Substitutions in a minibinder against a DUF1905 protein

The target was a bacterial DUF1905 domain-containing protein.

Target sequence: MDEYERKIKAKVWLYPGPSPWYFITIPEKNSLEIKKKFGAFHRGWGSIPVRIRLGLTNWDTSIFWEKKGTYILPIKKSVRASEKITSGDTVSFTMTIQNIV

Starting binder sequence: GNYNYEKYEGFFNFVKQMAEDAKDEYGVSIEKVLEKGNKIAEQVAEEAEEKSGESPEDLSKKVLFQIADKVSELIEKMAKQ

Folding the sequences together gives this model.
């Protein structure tokens, strides 16, 4: 069921495009561990499906590898509104990677 | 694990989140945003890979931002209809 689970603490940042989107950069140490363990299971374009639990909110999304060696995690507006998150905040969440086998 | 879905699964998951937000914010159809947004995501990804010469993995962040921009534009047009 839950084959990999990691508690992560990281800062939220803003991509300031025409309709801004919010992201979290997974810390480099965690990102490299994930890449080493699950890199062979990328679903294309350096993505890995994950489940996130942040506060009382639980949702499925994907993280994306970026060239400089970290994963980024998009955070949809409904979660940000529910958990009162904005850019610059540091958040703690549990990330689960499922169906690896 | 579907063939074409896996290649773009991450981007489709992102478009899904955009569609959910758009439904909540503007009342637009999740299904319509997904249908058109997933097609945009594929087109953006294919164009970037073709033009760049870099691997898809190295382009992922750039493509994700382009998808955000273009799908947001789509949603705005739908909301003003």
């Amino acid at each position: 069921m839950d084959e990999y689970e990691r508690k992560i603490k990281a800062k939220v940042w803003l991509y300031p495009g025409p309709s801004p989107w919010y992201f979290i950069t997974i810390p480099e140490k965690n990102s490299l561990e994930i890449k080493k363990k699950f890199g062979a299971f990328h679903r294309g374009w350096g993505s890995i499906p994950v489940r996130i639990r942040l506060g009382l909110t639980n949702w499925d999304t994907s993280i994306f590898w970026e060239k400089k060696g970290t994963y980024i995690l998009p955070i949809k507006k409904s979660v940000r509104a529910s958990e009162k998150i904005t850019s610059g905040d540091t958040v703690s969440f549990t990330m689960t990677i499922q169906n690896i086998v | 694990g579907n063939y074409n879905y896996e290649k773009y699964e991450g981007f489709f998951n992102f478009v899904k989140q955009m569609a959910e937000d758009a439904k909540d914010e503007y009342g637009v159809s999740i299904e319509k945003v997904l249908e058109k947004g997933n097609k945009i995501a594929e087109q953006v990804a294919e164009e970037a890979e073709e033009k760049s010469g870099e691997s898809p993995e190295d382009l992922s962040k750039k493509v994700l931002f382009q998808i955000a921009d273009k799908v947001s534009e789509l949603i705005e047009k739908m909301a003003k209809q």

All structures and binding outcomes here were predicted by computation, and none was measured.

Round 1 put E6Y, E20W and D21R into the binder's first helix and K61F into its third. Affinity was estimated to be far lower than that of the parent, the best design so far and here the starting one. Trp20 lost the salt bridge to target Lys76, while Arg21 traded hydrogen bonds to the target backbone at Lys77 and Ser78 for others at Ser19 and Pro20, and lay near target Arg80. Removing acids from this basic patch may have hurt. Tyr6 still touched target Arg43, and Phe61 kept its packing but lost the salt bridge to target Glu66.

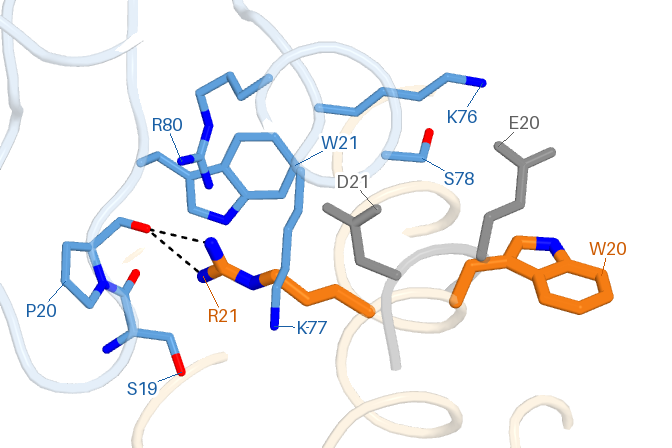
D21R and E20W near target Lys76, Lys77 and Arg80, with old side chains gray, new ones orange and target residues blue. The close-ups each come from a single predicted structure, whose polar contacts are dashed; the text goes by what most predictions agree on, which may be fewer bonds.

In round 2, the variant with F14W in helix 1 and E57D in helix 3 was predicted to bind less tightly than the parent. Trp14 kept target Trp21 and Pro74 and reached Phe23, which binder Leu64 stopped touching, suggesting crowding. The shorter Asp57 left target Lys35 and Trp65 for a hydrogen bond to the Gly46 backbone.

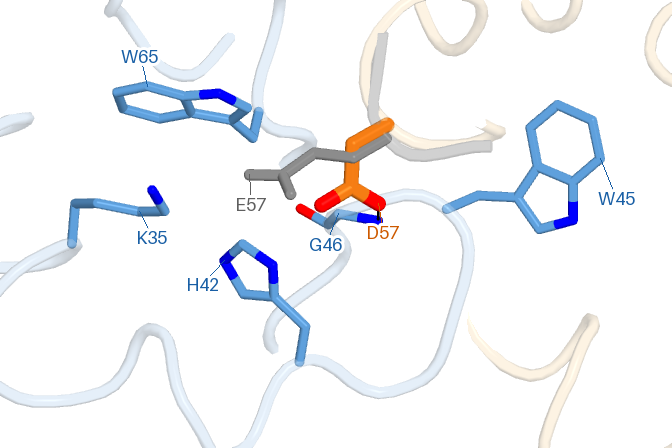
E57D with target Lys35, Gly46 and Trp65.

Round 3, pairing E9D in helix 1 with D69M in helix 3, was likely a wash, and the parent stayed. Asp9 preserved the charge and the salt bridge to target Arg43. Met69 gave up a hydrogen bond and packing with target Tyr15, which therefore appeared dispensable.

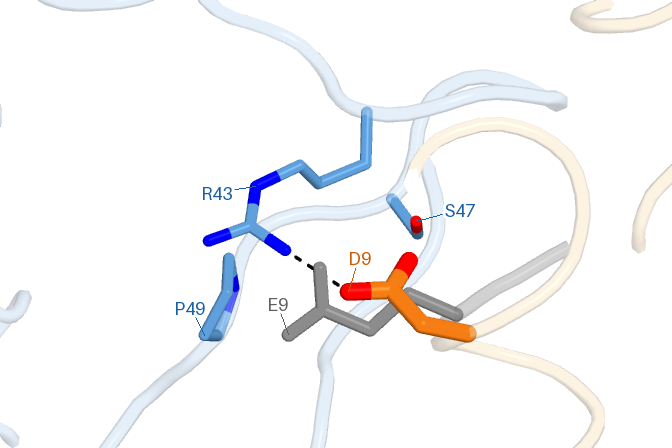
E9D with target Arg43, Ser47 and Pro49.

When F11L and L64Y went into helices 1 and 3 in round 4, predicted affinity fell sharply. Leu11 kept target Trp45 but lost Phe64, and binder Tyr64 swapped target Phe23 for Trp45, which binder Tyr8 no longer touched. Shrinking one side chain while enlarging the other probably spoiled the fit against these rings.

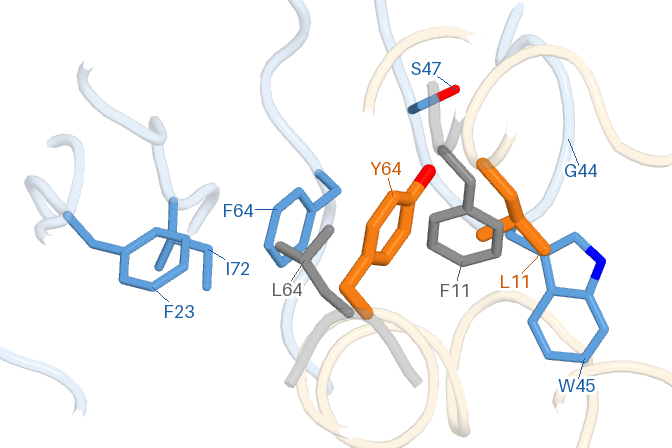
L64Y and F11L with target Phe23, Trp45 and Phe64.

Round 5 combined D21L in helix 1 with F65E in helix 3, and estimated affinity was far below the parent's. Asp21 had hydrogen bonded to the target backbone, and Phe65 had rested on target Trp13, Tyr15 and Phe23. The variant could not be placed reliably, but a greasy residue at a polar site and a charge among aromatics were both plausible liabilities.

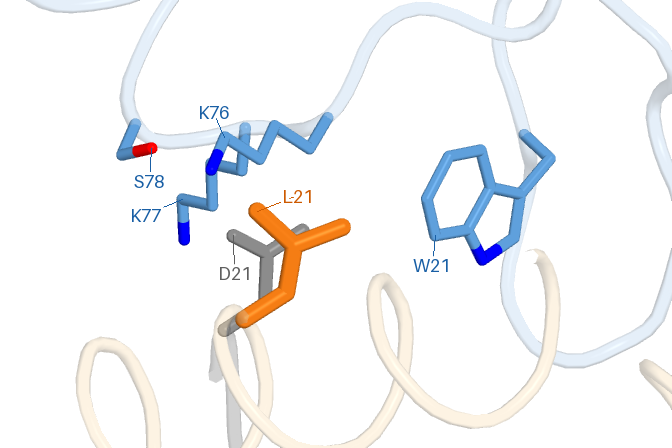
D21L laid onto the parent's pose, near target Lys76, Lys77 and Ser78.

In round 6, the variant with E6A, Q17F, E57V and L64F was predicted to bind much less tightly. In helix 1, Phe17 exchanged a hydrogen bond to target Thr61 for added packing on Trp21, Pro74 and Ile75, and Ala6 left target Arg43. Val57 lost the salt bridge to target Lys35, while binder Phe64 gained target Ile72. The extra packing apparently did not offset the losses, though no single substitution could be blamed.

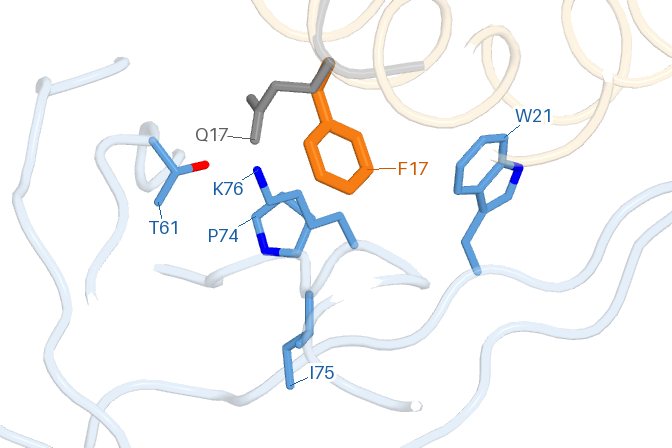
Q17F near target Trp21, Thr61 and Pro74, with the parent laid onto the new pose.

Round 7, with F14K and E57Y, was likely a major setback. Phe14 had lain against target Trp21 and Pro74, and Glu57 had paired with target Lys35. No dependable model of the complex emerged, though lysine's charge would be expected to suit that hydrophobic site poorly.

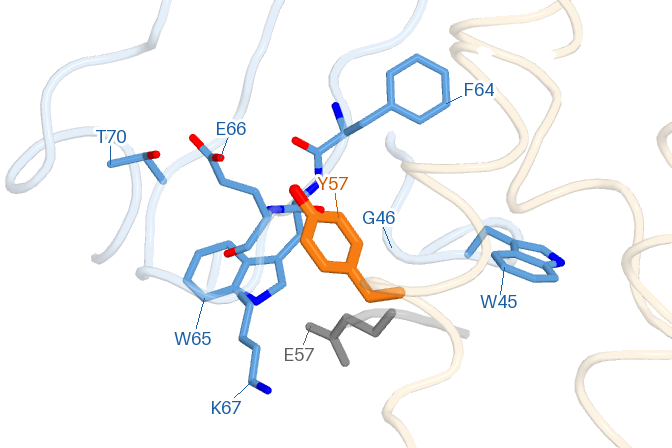
E57Y laid onto the parent's pose, near target Trp45, Trp65 and Lys67.

With E9W and F65E in round 8, predicted affinity fell. Trp9 leaned on target Arg43 and Pro49 but could not keep the salt bridge. Glu65 retained target Tyr15 while losing Trp13 and Phe23, again suggesting that this aromatic cluster preferred a ring to an acid.

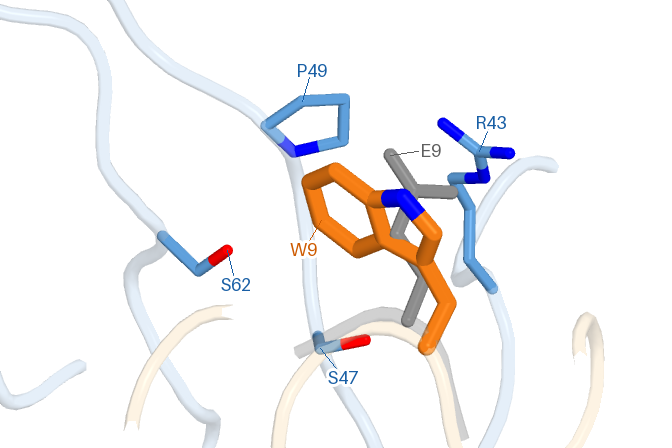
E9W with target Arg43 and Pro49.

Round 9 introduced Q17E in helix 1 and A68L in helix 3, and affinity was estimated to be higher than the parent's. Ala68 had only grazed target Trp21, whereas Leu68 nestled against Tyr15, Ser19, Trp21 and Phe23, plausibly filling an underused hydrophobic space. Glu17 kept the hydrogen bond to target Thr61 and the contact with Lys76, whose charge it now complemented. Either could have helped, and both were carried forward in the new parent.

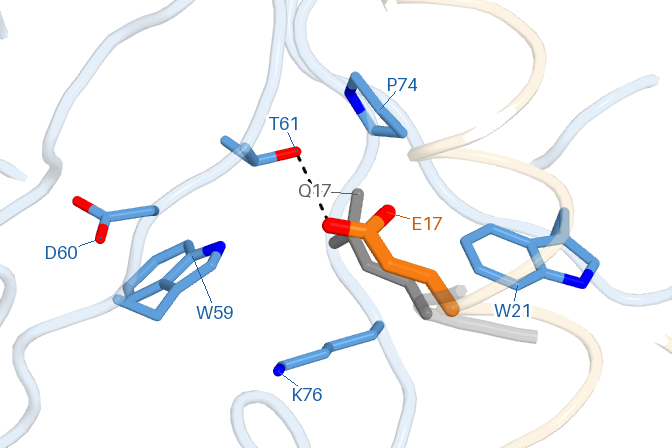
Q17E with target Thr61 and Lys76.

In round 10, the variant with E17M and K23Q, both in helix 1, was predicted to bind less tightly than this parent. Met17 touched target Trp21, Pro74 and Lys76 but lost the hydrogen bond to Thr61. Binder position 23 made no lasting target contact in either form, so losing the polar Glu17 was the likelier cause.

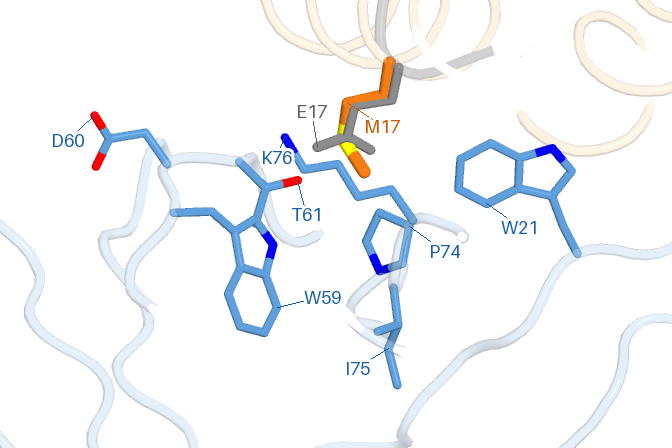
E17M with target Trp21, Thr61, Pro74 and Lys76.

Round 11, combining F14D, E17R, E20Q and F65T, was likely a severe setback. The substitutions removed binder rings that had met the target's aromatic surface, along with acids that had faced target Lys76. Either loss might have mattered, but the modelled complex was too uncertain to reveal new contacts.

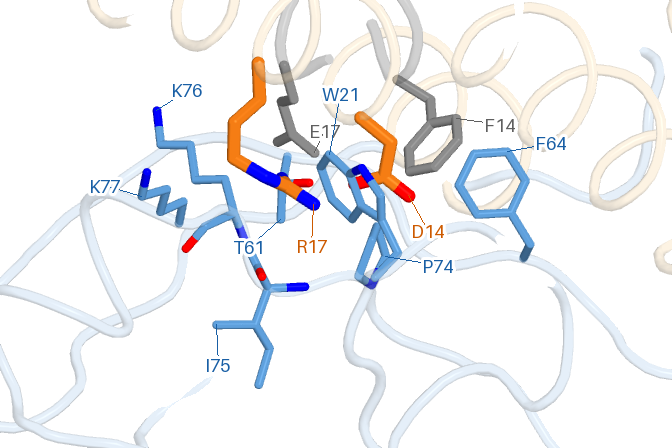
E17R and F14D laid onto the parent's pose, near target Trp21, Pro74 and Lys76.

When E6S and E57K were introduced in round 12, predicted affinity held, and the parent was kept. Ser6 lost only a glancing contact with target Arg43. Lys57 stayed against target His42 and Gly46 but gave up Trp65 and the salt bridge to Lys35. Tolerance of this charge reversal suggested that losing that bridge did not explain the earlier setbacks.

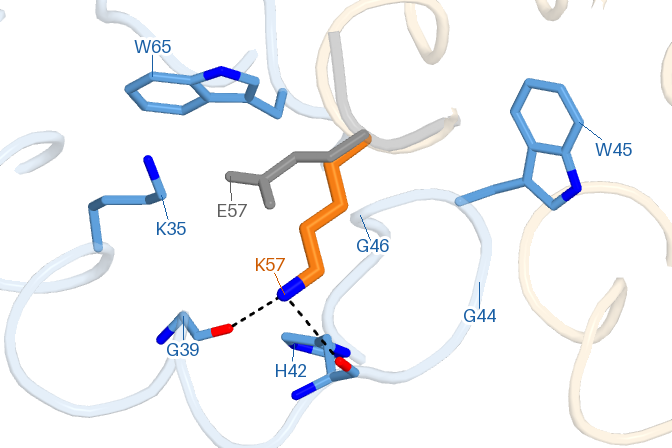
E57K with target Lys35, His42 and Gly46.

Round 13 brought E9R, F14Y, E57S and S60E, and estimated affinity was far lower than the parent's. Arg9 lost target Arg43, as like charges would suggest. Tyr14 left target Trp21 and hydrogen bonded to the Ser62 backbone. In helix 3, Ser57 shifted toward target Glu66 and Lys67, and Glu60 touched target Trp45 without serine's hydrogen bond to its backbone. Their separate costs were unresolved.

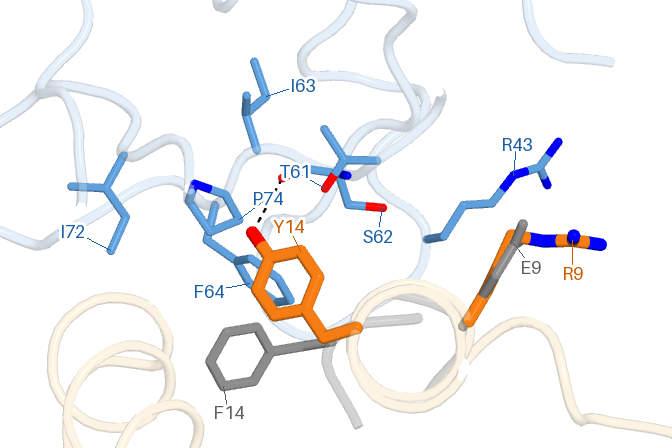
F14Y and E9R with target Arg43, Ser62, Phe64 and Pro74.

In round 14, the E17R and D58H variant was predicted to bind much less tightly. Arg17 touched target Thr61 without a hydrogen bond and left Lys76, while binder Asp21 lost target Lys77 and binder Glu20 its salt bridge. Repulsion may have loosened helix 1 from the basic patch. In helix 3, His58 also lost contact with target Lys67.

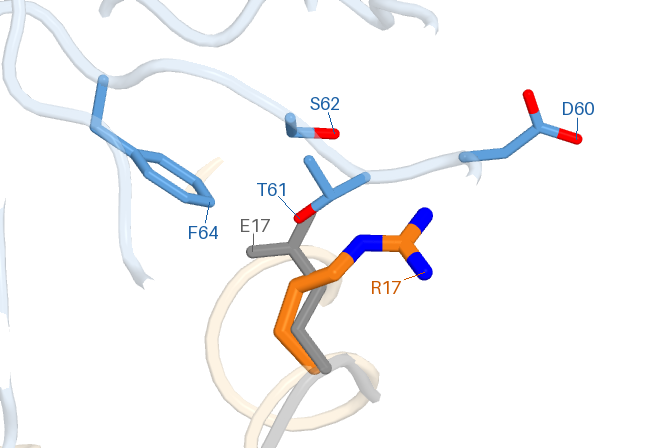
E17R near target Asp60, Thr61 and Ser62, with the parent laid onto the new pose.

Round 15, with D24E in helix 1 and S60T, K61V and E76L in helix 3, was likely an improvement. Glu24 and Leu76 reached target Lys77 and Pro18, respectively, from positions unengaged in the parent. Thr60 hydrogen bonded to the target backbone at Gly46 instead of Trp45. Both Thr60 and Val61 gained target Phe64, although Val61 gave up the salt bridge to target Glu66. Broader nonpolar packing may have outweighed that loss, and all four substitutions passed into the new parent.

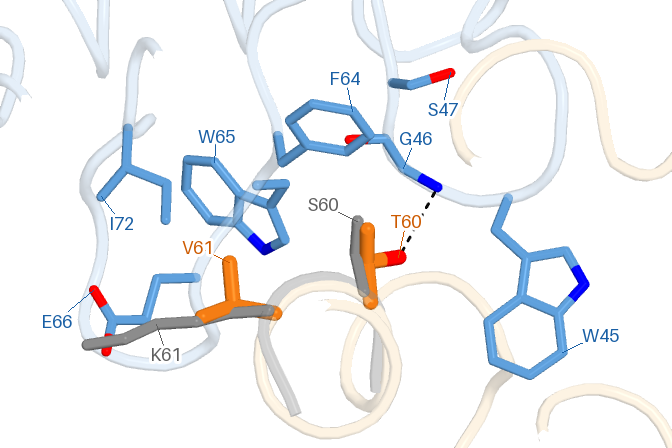
K61V and S60T with target Gly46, Phe64, Glu66 and Ile72.

With G53P in a binder loop and E73K in helix 3 in round 16, predicted affinity stayed level, and neither was adopted. Pro53, like the glycine before it, did not engage the target. Lys73 gained target Pro18, while binder Glu9 lost its salt bridge to target Arg43, so small effects may have cancelled.

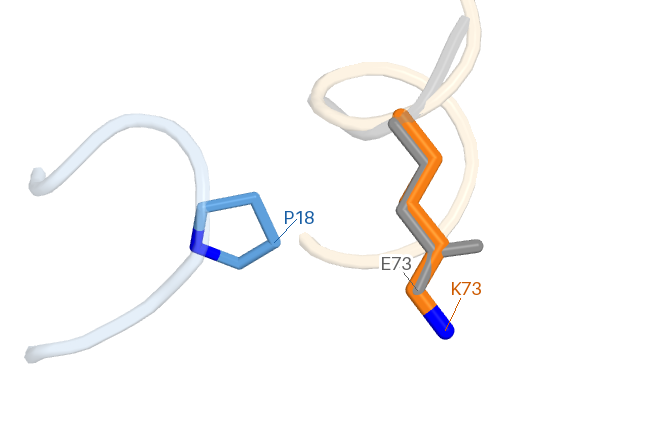
E73K with target Pro18.

Round 17 placed G10D in helix 1 and L68R in helix 3, and affinity was estimated to be lower than the parent's. Where glycine had only brushed the target, Asp10 hydrogen bonded to Ser47 and Ser62. Arg68 bonded to the target backbone at Pro16 and Ser19 but lost Phe23. The new bonds may not have repaid the cost of stripping water from charged groups.

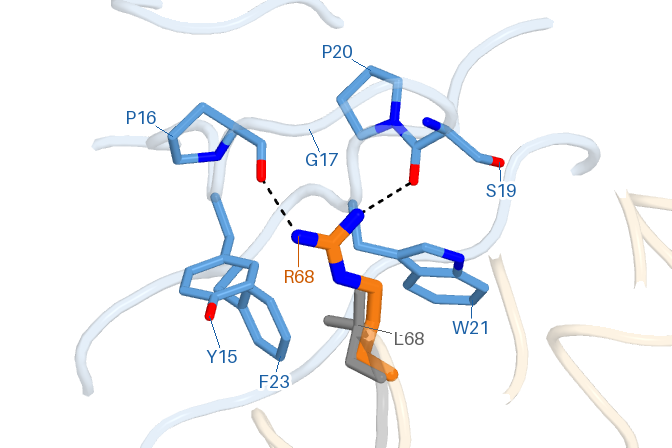
L68R with target Tyr15, Pro16, Ser19, Trp21 and Phe23.

The best design overall came from round 15 and carried Q17E, D24E, S60T, K61V, A68L and E76L. It was predicted to bind more tightly than the starting design, with a confidently modelled interface.

Final binder sequence: GNYNYEKYEGFFNFVKEMAEDAKEEYGVSIEKVLEKGNKIAEQVAEEAEEKSGESPEDLTVKVLFQILDKVSELILKMAKQ

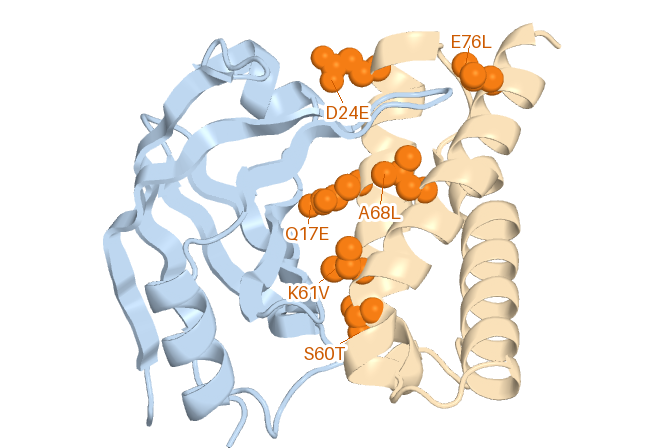
The final complex, with the target pale blue, the binder pale orange and side chains that differ from the start as orange spheres.

The predictions favored a hydrophobic binder face against target Tyr15, Trp21, Phe23, Trp45 and Phe64, with phenylalanine at binder positions 11, 14 and 65 and leucine at 64 and 68. Compact threonine and valine suited binder positions 60 and 61, and leucine at 76 reached target Pro18. Acids were favored at binder positions 17, 20, 21, 24 and 25, facing target Lys76 and Lys77, and more tentatively at 9, facing target Arg43. Binder positions 6, 57 and 69 appeared more forgiving.

Because substitutions always came in groups, these preferences remained inferences. The designs that fared best in the predictions avoided charged or polar replacements at binder positions 14, 65 and 68, bulkier side chains at 14 and 64, and arginine or hydrophobic residues in the acidic stretch of helix 1.